User: What chemical problem does this site pose? The target is a protease inhibitor I42 family protein from Chishuiella sp., possibly a single domain of it.

Target sequence: MKKVLLTLGIGAMISSCATNQKNSNTINLDDVKTEKTIHLNNGEEVDFTITTNPTTGYDWTTTVPNDCNVAIVNEAITSDNKTGAIGAPSKKTYKIKANKNGECIIRFDYKRSWEDTVENTKQIKFIVK

Starting binder, a 63-residue minibinder: QNYTKKDVKKLIKKIEKLAKKKGIKSYKKFLPYLKYYKKNYGFSYTQLYLIALNYYKYIKKQQ

The two are predicted to dock like this:
């Protein structure tokens, strides 16, 4: 009897954690106009999402300082490009890990790699303690 | 429509020829862009074809 209640409680927490993990660990950079400061604990991870359009040649590129206290540990692009339509938006996901205390600014530039014009820039300041 | 590796190569040859004819310097940035997305994001040949088509349209409009 008591073991069954314990199992249900653990199962419910696992399901709730998975649901909350999606909502609590992801920051949509589309909501950031020019800059944002993010506070992380040492060893913490955060996911970013951002809209991109790489079949048109536009994508986000990052500038990471050499001594940066955070790292981009994964990048992925998910595209609903089944129709083959030019200009269909894609979702880019970054996984960021705080590796040590300190501060760092990562710059995100939206441009075509074959053009000099930067269409949009966002700066994310990471404060790790 | 799905595109193949051969379709992409054929379009790249058209791009290269036009870029040389018009003196388009950006071609040297375009080709690494395609390779990067194939390698790092696993883009299909259809996606690579669409990128190349967009670039081709861009350089056709250059003076």
């Amino acid at each position: 009897m008591k073991k069954v209640l314990l199992t249900l409680g653990i199962g419910a927490m696992i399901s709730s954690c998975a649901t909350n993990q999606k909502n609590s660990n992801t920051i949509n950079l589309d909501d950031v106009k020019t800059e944002k400061t993010i506070h992380l604990n040492n060893g913490e991870e955060v996911d970013f999402t951002i809209t991109t359009n790489p079949t048109t040649g536009y994508d986000w590129t990052t500038t990471v300082p050499n001594d940066c206290n955070v790292a981009i540990v994964n990048e992925a692009i998910t595209s609903d490009n089944k129709t083959g339509a030019i200009g269909a938006p894609s979702k880019k996901t970054y996984k960021i890990k705080a590796n040590k205390n300190g501060e760092c600014i990562i710059r995100f530039d939206y441009k075509r790699s074959w053009e000099d014009t930067v269409e949009n820039t966002k700066q994310i300041k990471f404060i790790v303690k | 429509q799905n595109y193949t590796k051969k379709d992409v190569k054929k379009l790249i040859k058209k791009i290269e020829k036009l870029a040389k004819k018009k003196g388009i310097k950006s071609y040297k940035k375009f080709l690494p862009y395609l390779k990067y997305y194939k390698k790092n994001y696993g883009f299909s040949y259809t996606q690579l074809y669409l990128i190349a088509l967009n670039y081709y349209k861009y350089i056709k409009k250059q003076q």

Model: The binder must cover a surface that mixes nonpolar and charged groups. The target offers the ring of Trp114, a short helical stretch from Pro54 to Thr56, and Ile77 on a strand, with acidic Asp59, Glu75 and Asp116 nearby. Covering the nonpolar parts risks taking water away from the polar ones. The binder meets this surface mainly with its second and third helices. All structures and binding outcomes here are computed, not measured.

User: Each mutant is compared with the template, the best design so far. What about F43L? The binder's loop residue Phe43 rests on the target's Pro54 and Ile77.

Model: It is predicted to be deleterious. Leu43 finds no stable contact, and binder Lys29 loses its salt bridge to target Asp116. Leucine probably lacks the reach and flat face needed to cover this patch.

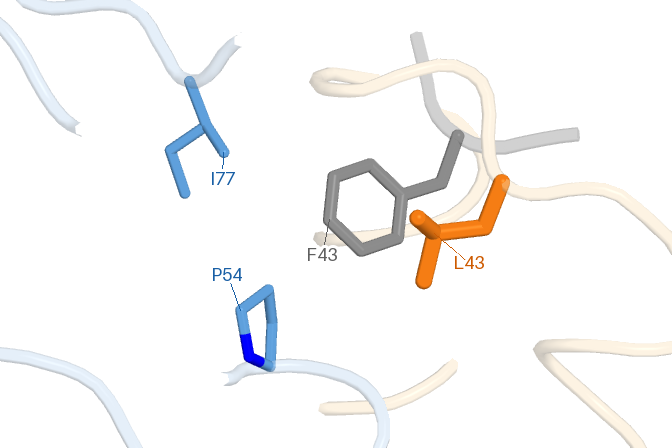
F43L near Pro54 and Ile77, with the old side chain gray, the new one orange and target residues blue. Throughout, dashed lines are the polar contacts of just the one model drawn; the discussion ignores those that don't recur across predictions.

User: And I51N? Ile51, on the binder's third helix, sits against target Pro54, Thr55 and Trp114.

Model: A large loss is predicted, with no reliable binding arrangement from which to read contacts. An amide is likely a poor fit between these largely nonpolar groups, where it would shed water with little in return.

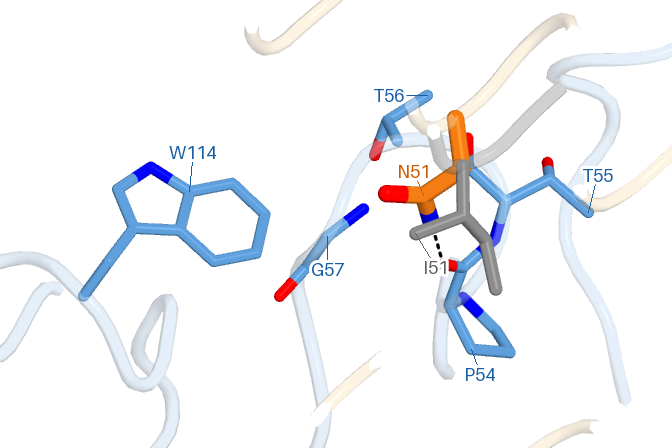
I51N with target Pro54, Thr55 and Trp114.

User: What if K29F is paired with Y55F? Binder Lys29 and Tyr55 both touch target Trp114, and the lysine also pairs with Asp116.

Model: The pair is predicted to be neutral, so the template stays. Both phenylalanines contact Trp114, although binder Phe30 no longer does. The salt bridge and tyrosine hydroxyl seem dispensable while the ring stays covered, though opposing effects could cancel.

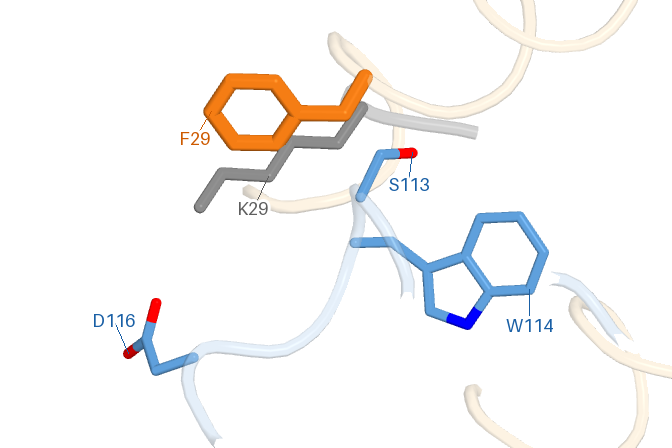
K29F with target Ser113, Trp114 and Asp116.

User: How about K29S with Q47L? Besides Lys29, this changes the binder's Gln47, which only grazes target Thr55, Ser79 and Asn81.

Model: This mutant is predicted to be strongly deleterious. Leu47 leans on Asn81, but Ser29 has no lasting contact, and binder Ile51 comes off Trp114. Less cover for the tryptophan is a plausible cause, though neither mutation can be blamed alone.

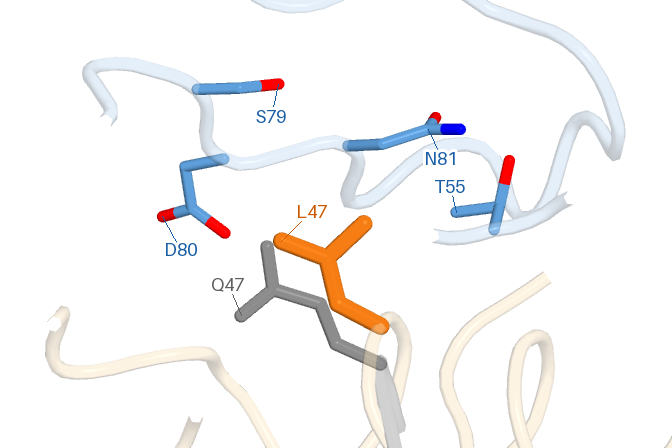
Q47L with target Thr55, Ser79 and Asn81.

User: What do F30Y and Y58F do together? The binder's Phe30 touches target Trp114, and its Tyr58 touches Trp114 and Glu115.

Model: They bring a predicted loss. Both new rings still meet Trp114, but the Glu115 contact goes, and binder Lys29 leaves Trp114 and Asp116. Adding one hydroxyl and removing another may unsettle the group around the tryptophan.

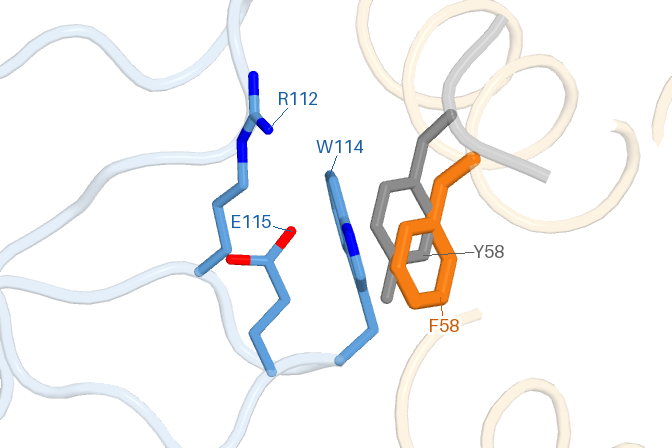
Y58F with target Arg112, Trp114 and Glu115.

User: Consider K29Q with Y37F. Lys29 lies on Trp114 as before, while binder Tyr37 contacts target Pro54, Asp59 and Ile77 and hydrogen-bonds to Asp59.

Model: The prediction is a large loss, and the binder's placement becomes uncertain. Phenylalanine cannot donate a hydrogen bond, so it might crowd the Asp59 carboxylate without satisfying it. Gln29 could also contribute.

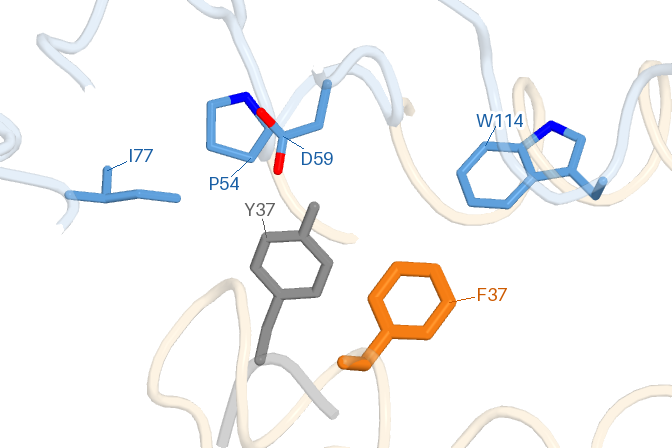
Y37F, overlaid on the template's pose, with target Pro54, Asp59 and Ile77.

User: And Y37W with Y58L, replacing the binder tyrosines at Asp59 and at Trp114 and Glu115?

Model: This pair is predicted to be highly deleterious, with no trustworthy pose. Tryptophan is bulkier and holds its donor elsewhere, while leucine offers no aromatic face. Both mutants at position 37 remove the hydroxyl, which suggests it matters, but each carries another mutation.

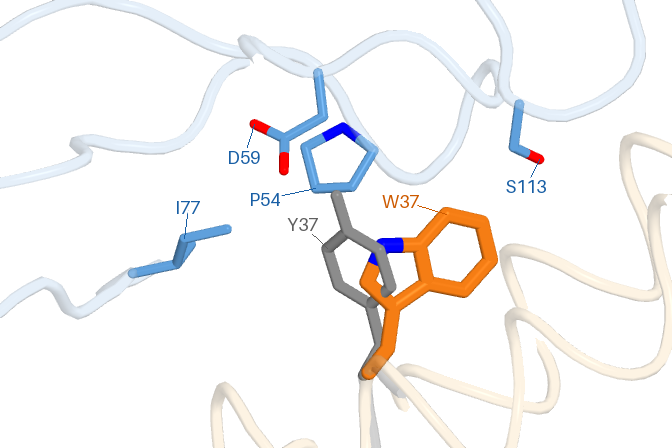
Y37W with target Pro54, Asp59 and Ile77.

User: What about Y55L alone, where the binder's tyrosine touches target Trp114?

Model: A loss is predicted. Leu55 still reaches Trp114, but the binder shifts, gaining contacts at target Thr55 and Ile77 while its Lys29 leaves Trp114 and Asp116. Since phenylalanine is tolerated here in a neutral pair, an aromatic ring may help set the orientation.

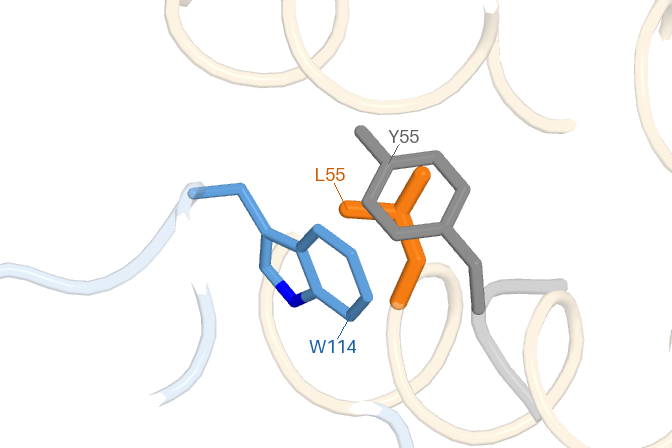
Y55L beside target Trp114.

User: How does Y33R fare? Binder Tyr33 hydrogen-bonds to the backbone of target Pro54 and Gly57, and lies against Gly57, Ser113 and Trp114.

Model: It is predicted to be neutral and is not kept. Arg33 forms a salt bridge with Asp59 and touches Ser113, but comes close to the target's positive Lys92. The new ion pair may roughly repay the lost backbone bonds and ring packing.

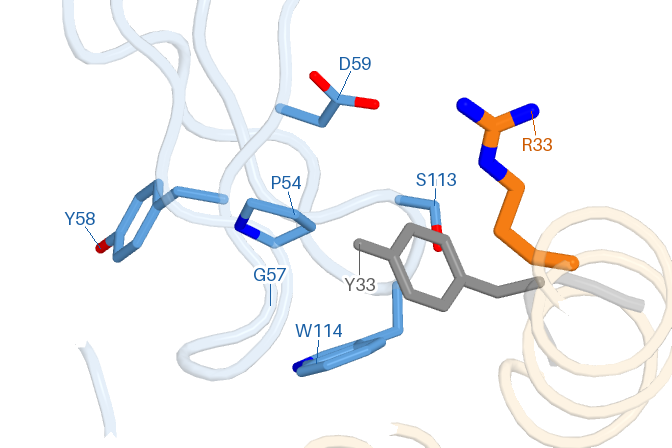
Y33R with target Pro54, Gly57, Asp59, Ser113 and Trp114.

User: And K57E? Lys57, on the binder's third helix, just brushes target Ile86.

Model: This mutation is predicted to be beneficial and enters the template. Glu57 has no persistent target contact, and binder Tyr33 and Ile51 lose their links to Gly57 and Pro54 respectively, so contacts do not explain the gain. An acid might stabilize this lysine-rich binder, but that is conjecture.

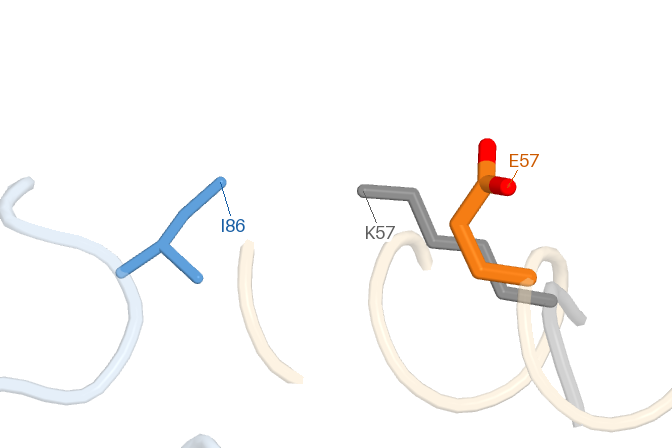
K57E near target Ile86.

User: What does S26A do to that template? The binder's Ser26 lies at the fringe of target Trp114.

Model: The result is a predicted loss. Ala26 is just as marginal a contact, but nearby Lys29 lets go of Trp114 and Asp116. Serine may help shape this part of the second helix, an indirect effect that the contacts cannot confirm.

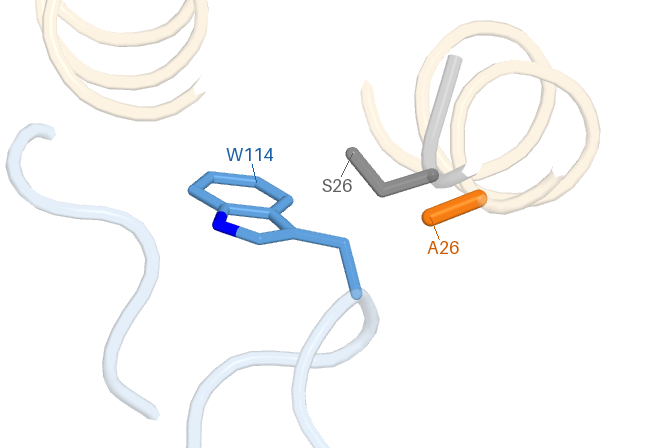
S26A near target Trp114.

User: What about L50A with Y55F? Binder Leu50 lies on target Thr55, Gly84 and Ile86, and Tyr55 on Trp114.

Model: Together they give a predicted gain, and both join the template. Ala50 keeps Thr55 and Ile86, and Phe55 keeps Trp114. Binder Tyr33 regains its bond to Gly57, Gln47 settles on Thr55, and Lys29 exchanges its salt bridge for contact with Ser113. A smaller residue at 50 may let the helix seat better, but the credit belongs to the pair.

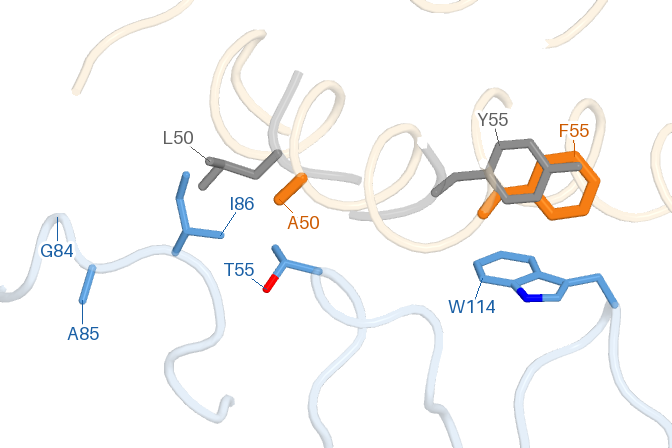
L50A and Y55F with target Thr55, Gly84, Ile86 and Trp114.

User: And N40R? Asn40, on the binder's second helix, has no regular contact with the target.

Model: It is predicted to be beneficial and is carried forward. Arg40 hydrogen-bonds to the backbone of target Glu75, although binder Tyr37 leaves Ile77. Arginine's length probably lets it reach a strand that asparagine cannot.

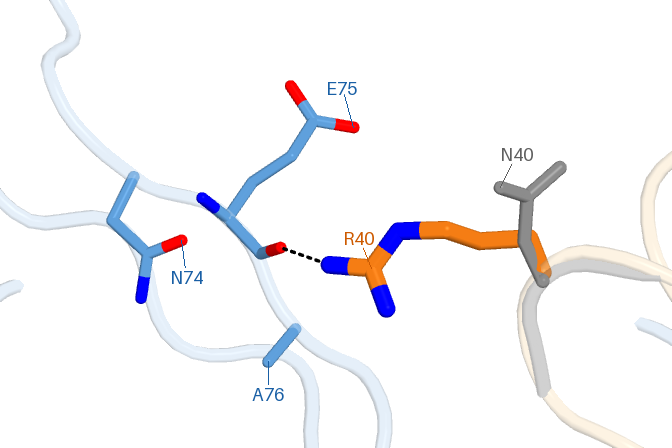
N40R with target Asn74, Glu75 and Ala76.

User: How about Y33H with I51L? Binder Tyr33 bonds to the backbone of target Pro54 and Gly57. Ile51 touches target Thr55 and Trp114, and now shares a backbone hydrogen bond with Thr55.

Model: A large predicted loss follows. Leu51 preserves those contacts, while His33 bonds to Ser113 and touches Trp114 but misses Pro54 and Gly57. Histidine may be too short for those bonds, and it lacks arginine's compensating salt bridge. Leucine's different shape could matter too.

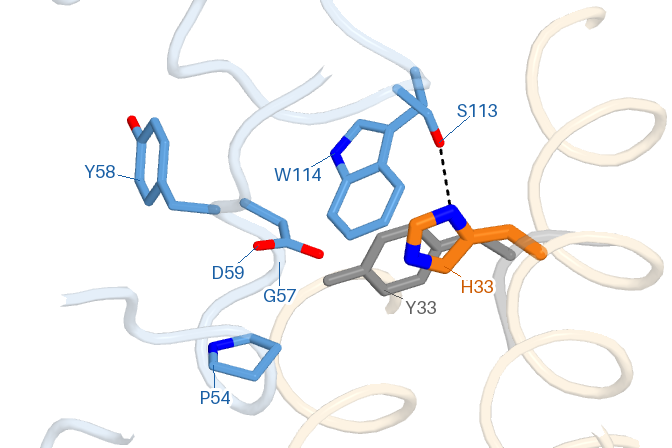
Y33H with target Pro54, Gly57, Ser113 and Trp114.

User: What happens with Y41F? In this template, binder Tyr41 rests on target Ala76 and Ile77.

Model: It is predicted to be deleterious. Phe41 keeps both contacts and adds Glu75, but binder Ser26 and Phe30 lose Trp114. The binder may tilt toward the strand at the tryptophan's expense. The hydroxyl has no steady bond to the target in this template, so its role is unclear.

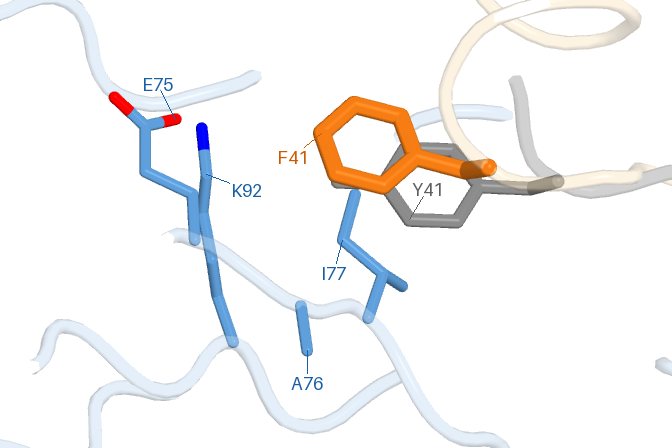
Y41F with target Glu75, Ala76, Ile77 and Lys92.

User: And K29E with F30H? Binder Lys29 now touches target Ser113 and Trp114, and Phe30 touches Trp114.

Model: These mutations are predicted to be strongly deleterious. His30 stays on Trp114 and bonds to the Ser113 backbone, but Glu29 makes no stable contact, and binder Tyr33 loses its backbone bonds. Repulsion from the target's acidic loop and more polar surroundings for Trp114 are both plausible causes.

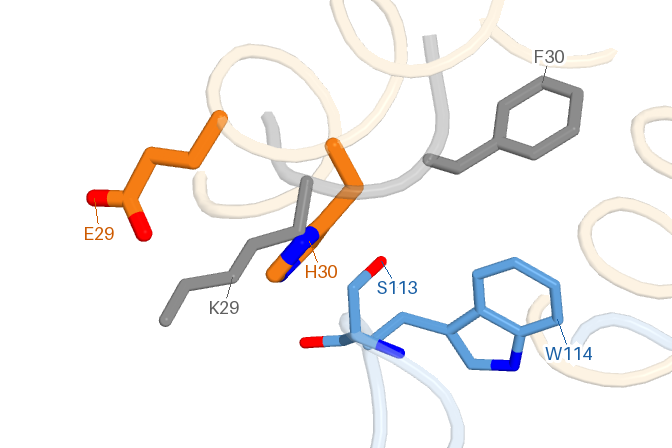
F30H and K29E with target Ser113 and Trp114.

User: Which design is best overall, and what does this target want?

Model: The best carries N40R, L50A, Y55F and K57E. It has a confidently modelled interface and a large predicted gain over the start.

Final sequence: QNYTKKDVKKLIKKIEKLAKKKGIKSYKKFLPYLKYYKKRYGFSYTQLYAIALNFYEYIKKQQ

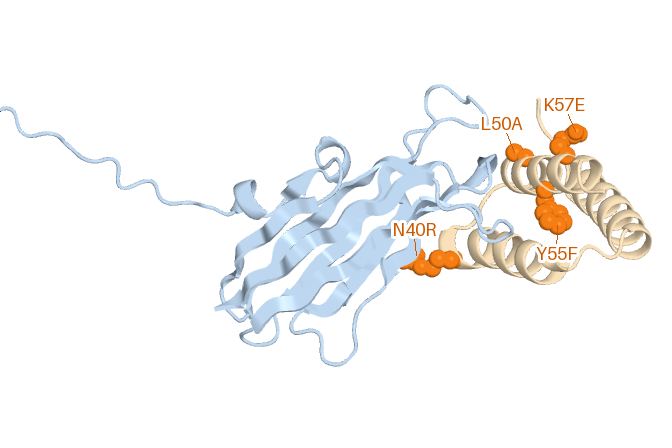
The final complex, with the target pale blue, the binder pale orange and side chains that differ from the start as orange spheres.

The predictions favor surrounding target Trp114 with aromatic rings at binder positions 30, 55 and 58, a long side chain such as lysine at 29, and serine at 26. Covering this ring appears to matter more than the salt bridge to Asp116. Around target Pro54 and Thr55, they favor nonpolar Ile51 and aromatic Phe43, with a small Ala50 toward Ile86, judged only alongside Phe55.

For the target's polar groups, they favor donors with enough reach: Tyr33 to the Pro54 and Gly57 backbone, Tyr37 to Asp59, and Arg40 to the Glu75 backbone. Arginine is an even trade at 33. Binder Asn54 also bonds to target Thr55 and Arg112, though its importance is untested. Tyr41 and Glu57 are preferred for reasons the contacts leave open.

They disfavor asparagine at 51, leucine at 43 or 55, alanine at 26 and phenylalanine at 41. On the weaker evidence of paired mutations, they also argue against short or acidic residues at 29, histidine at 30 or 33, and replacing Tyr37 or Tyr58.